# Editing a nanobody against a DUF4936 domain-containing protein

The target is a DUF4936 domain-containing protein from Pseudomonadota.

Target sequence, possibly a single domain: MPCSYYIYYRVAPDKVEDCGPKIRELLAAVEKKTGITGRLLRKRGEPLLWMEVYEHVRDEAQFEWEVADIADQLKVKECLEADTTRHVECFETNA

Starting nanobody, numbered sequentially rather than by an antibody scheme: EVQLVESGGGLVQAGGSLRLSCVASGISISNHLLAWYRQPPGNERDWVATIYGSTTYYADSVKGRFTVSRDNAKNTLYLQMNSLEPEDTATYYCWDKDSHIWGQGTLVTVSS

All structures and binding effects here are computational predictions, with no experimental measurements behind them.

## Mutant 1: L33P

The nanobody's L33, in CDR1, rests against the target's P47. L33P probably leaves the binder holding the target less tightly, so the starting sequence remains the working design. No reliable bound structure emerges. Proline may reach less far than leucine or distort the backbone.

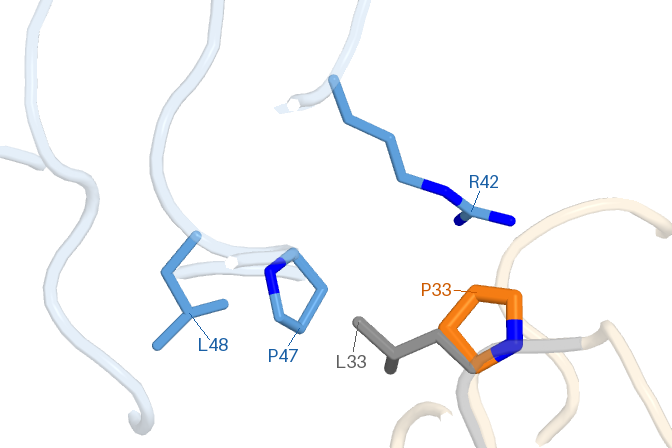
L33P near target R42, P47 and L48, with the old side chain gray, the new one orange and target residues blue. Only one of the repeated predictions is pictured each time, with dashes for its possible hydrogen bonds; the text counts only contacts that most of the models share.

## Mutant 2: Y57T+H100V

Y57, in CDR2, lies against target P13 and L48, while H100, in CDR3, only grazes target R24. Per the model, binding moves downward, and both edits are dropped. The pose is uncertain. Threonine may be too short to replace the ring, but either edit could be responsible.

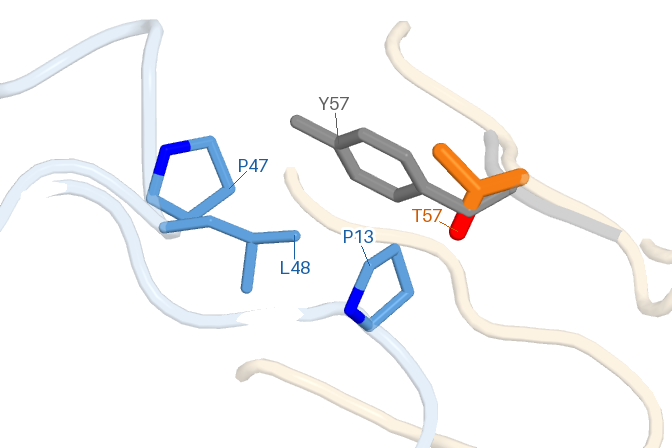
Y57T beside target P13, P47 and L48.

## Mutant 3: D98V

D98, in CDR3, forms a salt bridge with target R42. D98V brings a predicted loss of affinity and is discarded. The model cannot place this mutant confidently, plausibly because valine offers the arginine neither charge nor hydrogen bonds.

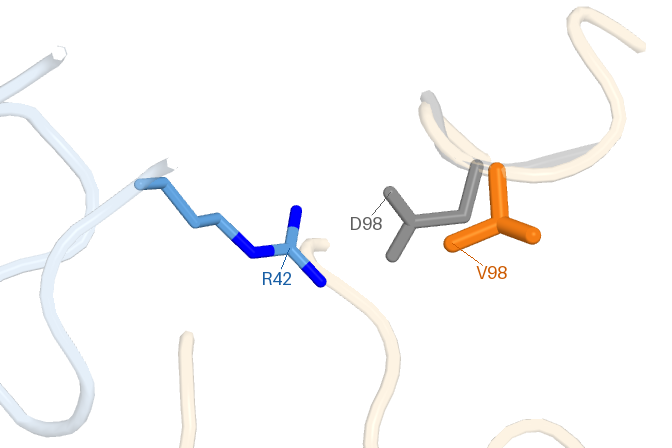
D98V and target R42.

## Mutant 4: Y57L

This time the tyrosine covering target P13 and L48 changes alone. Y57L probably loosens binding, so Y57 stays. No dependable pose results. Leucine is hydrophobic too, which suggests that the patch favors tyrosine's broad, flat ring or its longer reach.

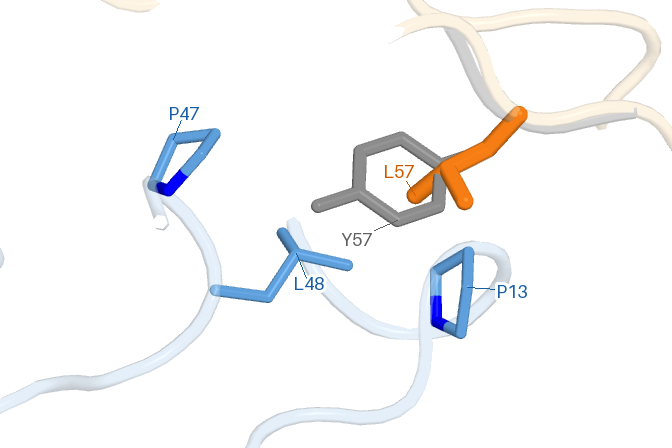
Y57L beside target P13, P47 and L48.

## Mutant 5: D98Q

The aspartate paired with target R42 becomes a neutral amide. Modelled binding falls below that of the working design, which is kept. The complex is uncertain, and hydrogen-bonding ability alone appears a poor substitute for aspartate.

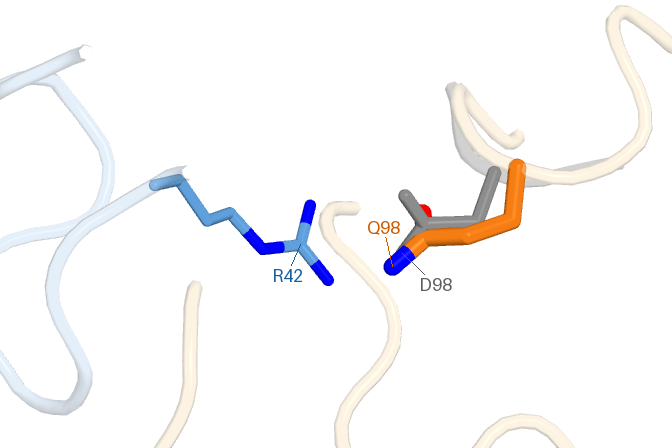
D98Q and target R42.

## Mutant 6: D98E

Glutamate keeps the charge that D98 presents to target R42 but adds a methylene. The prediction is an affinity loss, and D98E is set aside. Again there is no trustworthy pose. Charge seems insufficient, and the salt bridge may depend on aspartate's shorter reach.

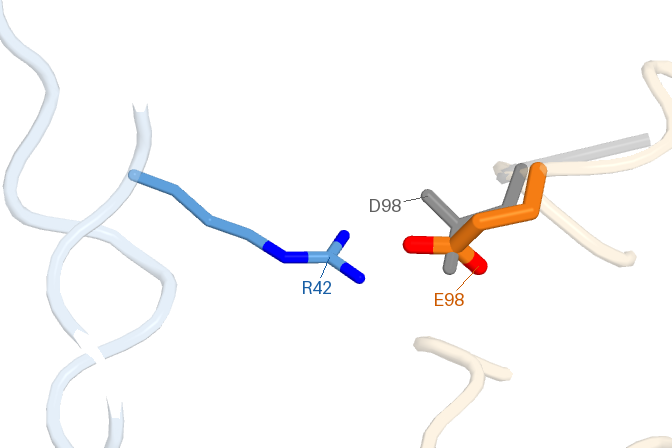
D98E and target R42.

## Mutant 7: Y52I+D98G

Y52, in CDR2, leans on target R42 and P47, and D98 pairs with that same arginine. Together the edits probably weaken binding, and neither is kept. The binder's placement is unresolved. Removing both a ring and a charge around R42 could explain the loss, though their shares are unknown.

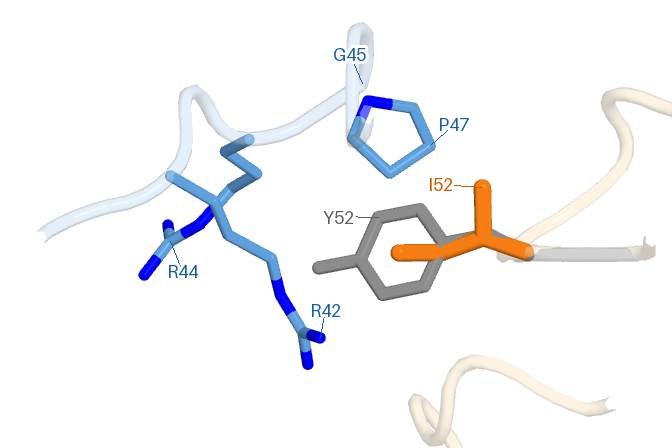
Y52I near target R42, R44, G45 and P47.

## Mutant 8: Y52W+Y57P

These CDR2 tyrosines touch target R42 and P47 (Y52) and P13 and L48 (Y57). Per the model, binding declines, so both tyrosines remain. No convincing complex forms. Tryptophan might crowd its site, or proline might disrupt the strand that carries position 57.

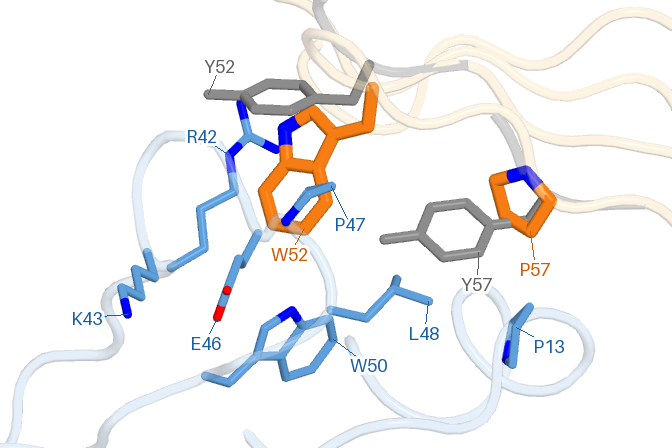
Y52W+Y57P near target P13, R42, P47, L48 and W50.

## Mutant 9: L33F

The leucine touching target P47 becomes a larger, aromatic residue. L33F gives a predicted affinity gain and enters the working design. F33 keeps P47 and also reaches target V16 and L48, so the ring probably covers more of this nonpolar patch.

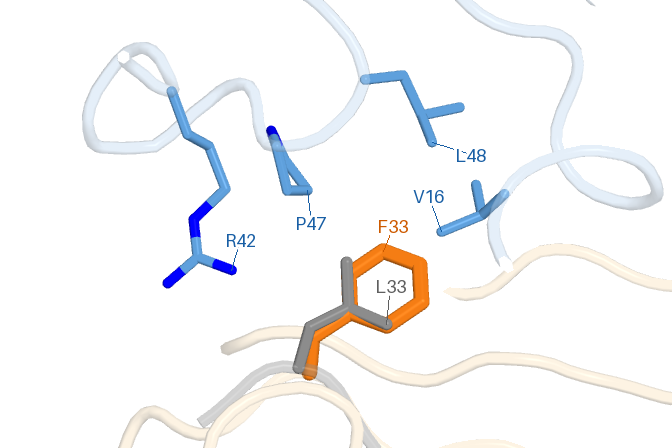
L33F among target V16, R42, P47 and L48.

## Mutant 10: W95Q

W95, in CDR3, lies across target V16 and E17. W95Q probably leaves the binder much weaker than the working design, and it is rejected. The pose is unreliable. A smaller, polar glutamine presumably cannot replace the indole's broad contact with valine and the carbon stem of glutamate.

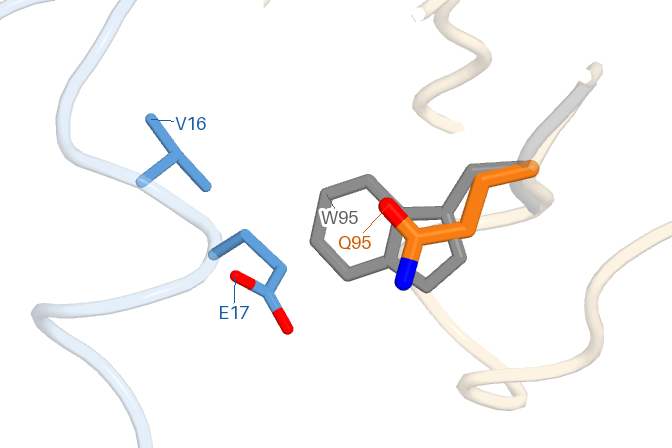
W95Q beside target V16 and E17.

## Mutant 11: Y57M+D98N

Y57 contacts target P13 and L48, and D98 supplies the salt bridge to R42. Modelled binding drops sharply, and the working design stands. No clear pose emerges. Methionine lacks the ring, and asparagine has aspartate's shape without its charge, so either could contribute.

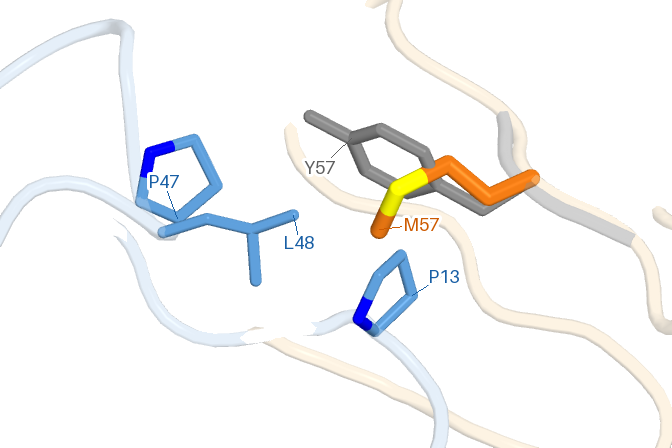
Y57M beside target P13, P47 and L48.

## Mutant 12: D98E

The aspartate facing target R42 is lengthened again, now with F33 present. The result is a large predicted affinity loss, so D98 stays. The structure is uncertain, but the repeated outcome supports the idea that the carboxylate needs precise placement.

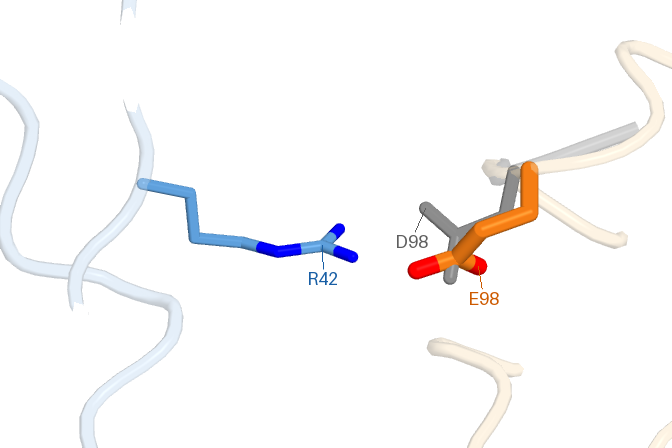
D98E with target R42.

## Mutant 13: Y57V+D98V

Valines replace the ring on target P13 and L48 and the acid paired with R42. The binder probably holds far less tightly, and both edits are discarded. The model finds no credible arrangement. D98V was already unfavorable alone, and shortening position 57 may add to the cost.

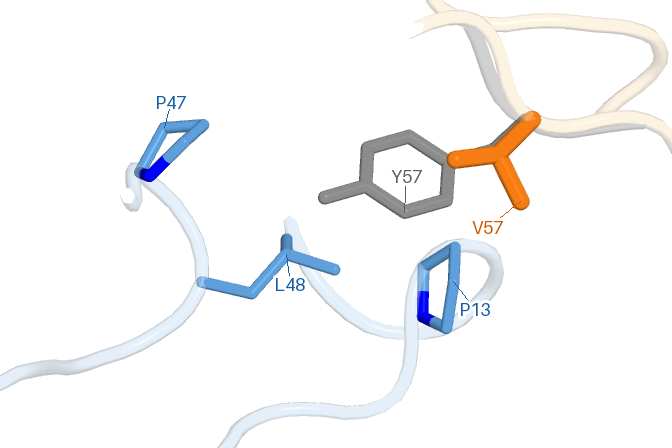
Y57V beside target P13, P47 and L48.

## Mutant 14: K97Q

K97, in CDR3, touches target V16 and W50, with its positive charge close to target R42. Per the model, binding moves upward, and K97Q joins L33F in the working design. Q97 hydrogen-bonds to R42. The likely benefit is that a neutral, polar partner replaces a repelling charge.

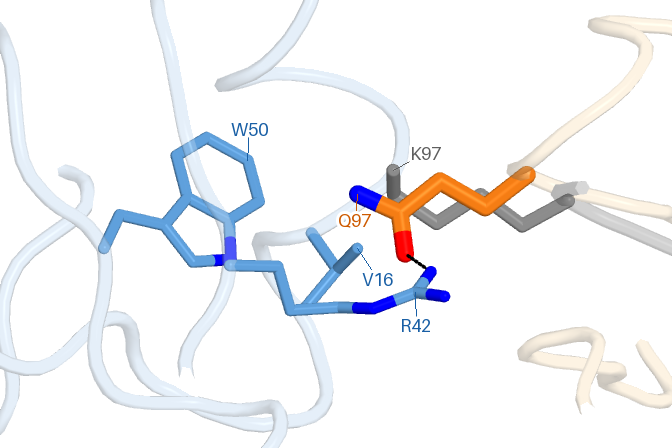
K97Q among target V16, R42 and W50.

## Mutant 15: F33L+T55N

F33 covers target V16, P47 and L48, while T55, in CDR2, has no consistent target contact. The pair yields a predicted affinity gain, and both edits are carried forward.

The restored L33 now touches the same residues as F33 did, so that patch does not require a ring. N55 makes no lasting contact, but the interface shifts elsewhere. Binder T50 gains a hydrogen bond to the backbone of target P13, Y52 trades target G45 for L48, and Y57 loses L48. Q97 now rests against R42 instead of hydrogen-bonding to it. A subtle reseating may explain the gain, which cannot be assigned to either edit alone.

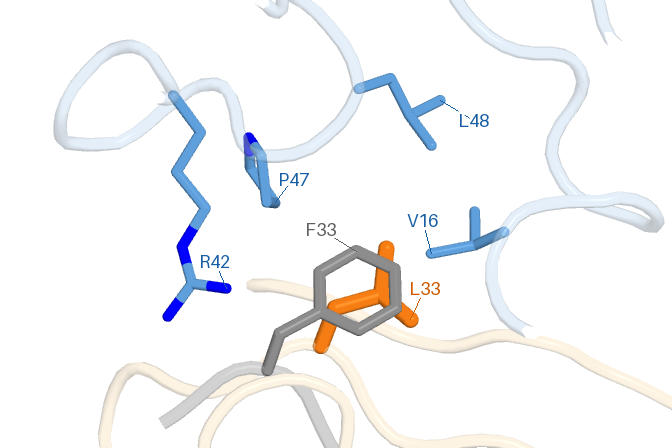
F33L among target V16, R42, P47 and L48.

## Mutant 16: T50V+Y57N

T50, in CDR2, hydrogen-bonds to the backbone of target P13, and Y57 lies against that same proline. These edits probably weaken binding greatly, and neither is retained. The pose is doubtful. Valine lacks threonine's hydroxyl and asparagine lacks tyrosine's ring, so the hold on P13 may suffer from both sides.

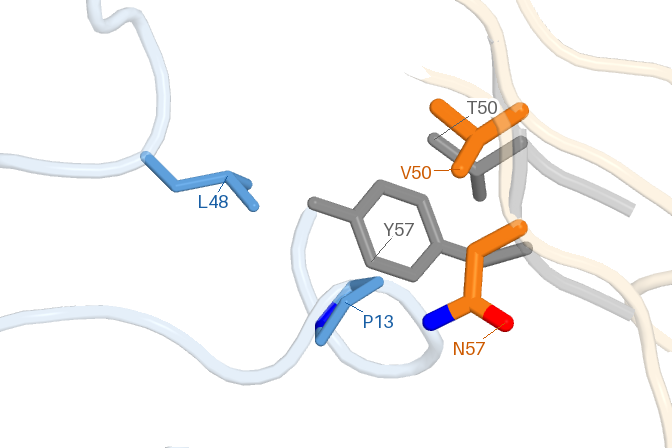
T50V+Y57N near target P13 and L48.

## Mutant 17: Y52K

Y52 now sits against target P47 and L48. Per the model, binding falls steeply with lysine, so tyrosine stays. No secure placement is found. Lysine gives up a flat packing surface, and its charge may be unwelcome near target R10 and R42.

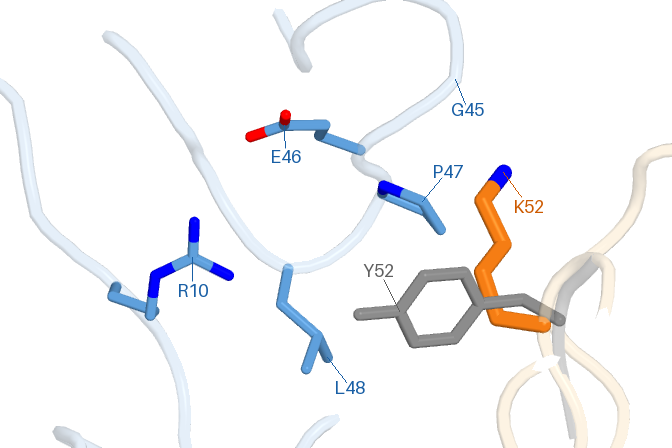
Y52K near target R10, G45, E46, P47 and L48.

## Mutant 18: H32N+H100E

H32, in CDR1, has no persistent target contact, and H100 only brushes target R24. Predicted affinity rises, and both edits enter the working design. E100 forms a salt bridge with R24, while N32 still makes no regular contact. The new charge pair is the likelier explanation, although neither edit is tested alone.

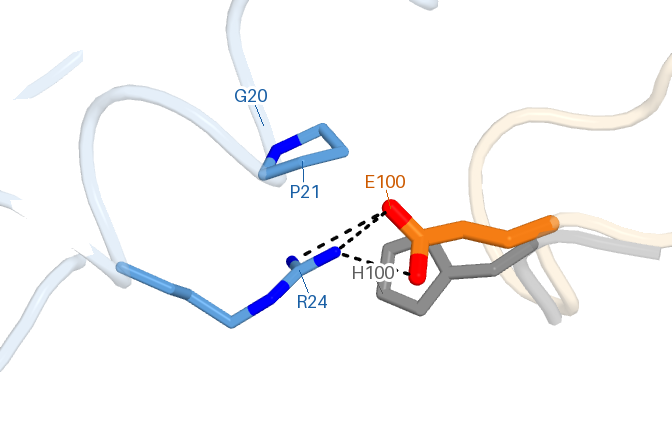
H100E beside target G20, P21 and R24.

## The final design

The best design overall carries H32N+T55N+K97Q+H100E, with position 33 back at leucine. It is predicted to bind far more tightly than the starting nanobody, and its interface is modelled with confidence.

Final sequence: EVQLVESGGGLVQAGGSLRLSCVASGISISNNLLAWYRQPPGNERDWVATIYGSNTYYADSVKGRFTVSRDNAKNTLYLQMNSLEPEDTATYYCWDQDSEIWGQGTLVTVSS

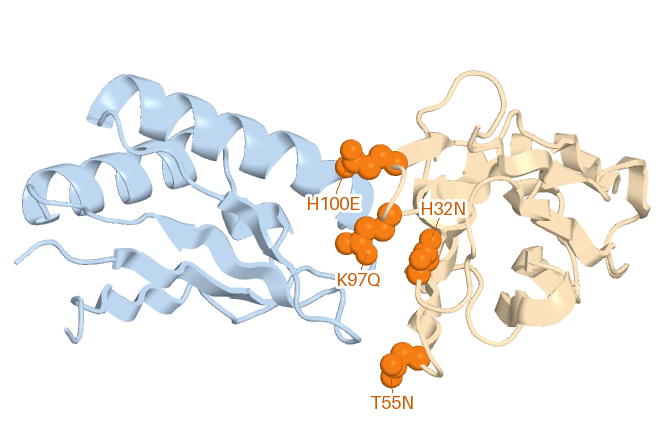
The whole final complex, with the target pale blue, the binder pale orange and side chains that differ from the start shown as orange spheres.

## What this target wants from a binder

The predictions favor hydrophobic and aromatic cover over the target's P13, V16, P47 and L48. Binder position 33 reaches V16, P47 and L48 with either leucine or phenylalanine. In the final model, Y52 lies on P47 and L48, Y57 on P13 and again L48, and W95 on V16 and E17. The framework contributes too, with W47 against target P13 and D14, and Y37 and W102 against E17, although these positions are never varied.

Around that cover, the predictions favor well-placed polar groups. Target R42 is best served by aspartate at binder position 98, and R24 pairs with glutamate at 100. Neutral Q97 touches V16 and R42 and hydrogen-bonds to the backbone of P47, while T50 bonds to the backbone of P13. N32 and N55 arrive only alongside other edits, so their own value is unknown.

The predictions argue against proline at binder position 33, lysine at 52 or 97, and giving up the rings at 52, 57 or 95. They also disfavor every tested replacement of D98, even glutamate, which keeps its charge.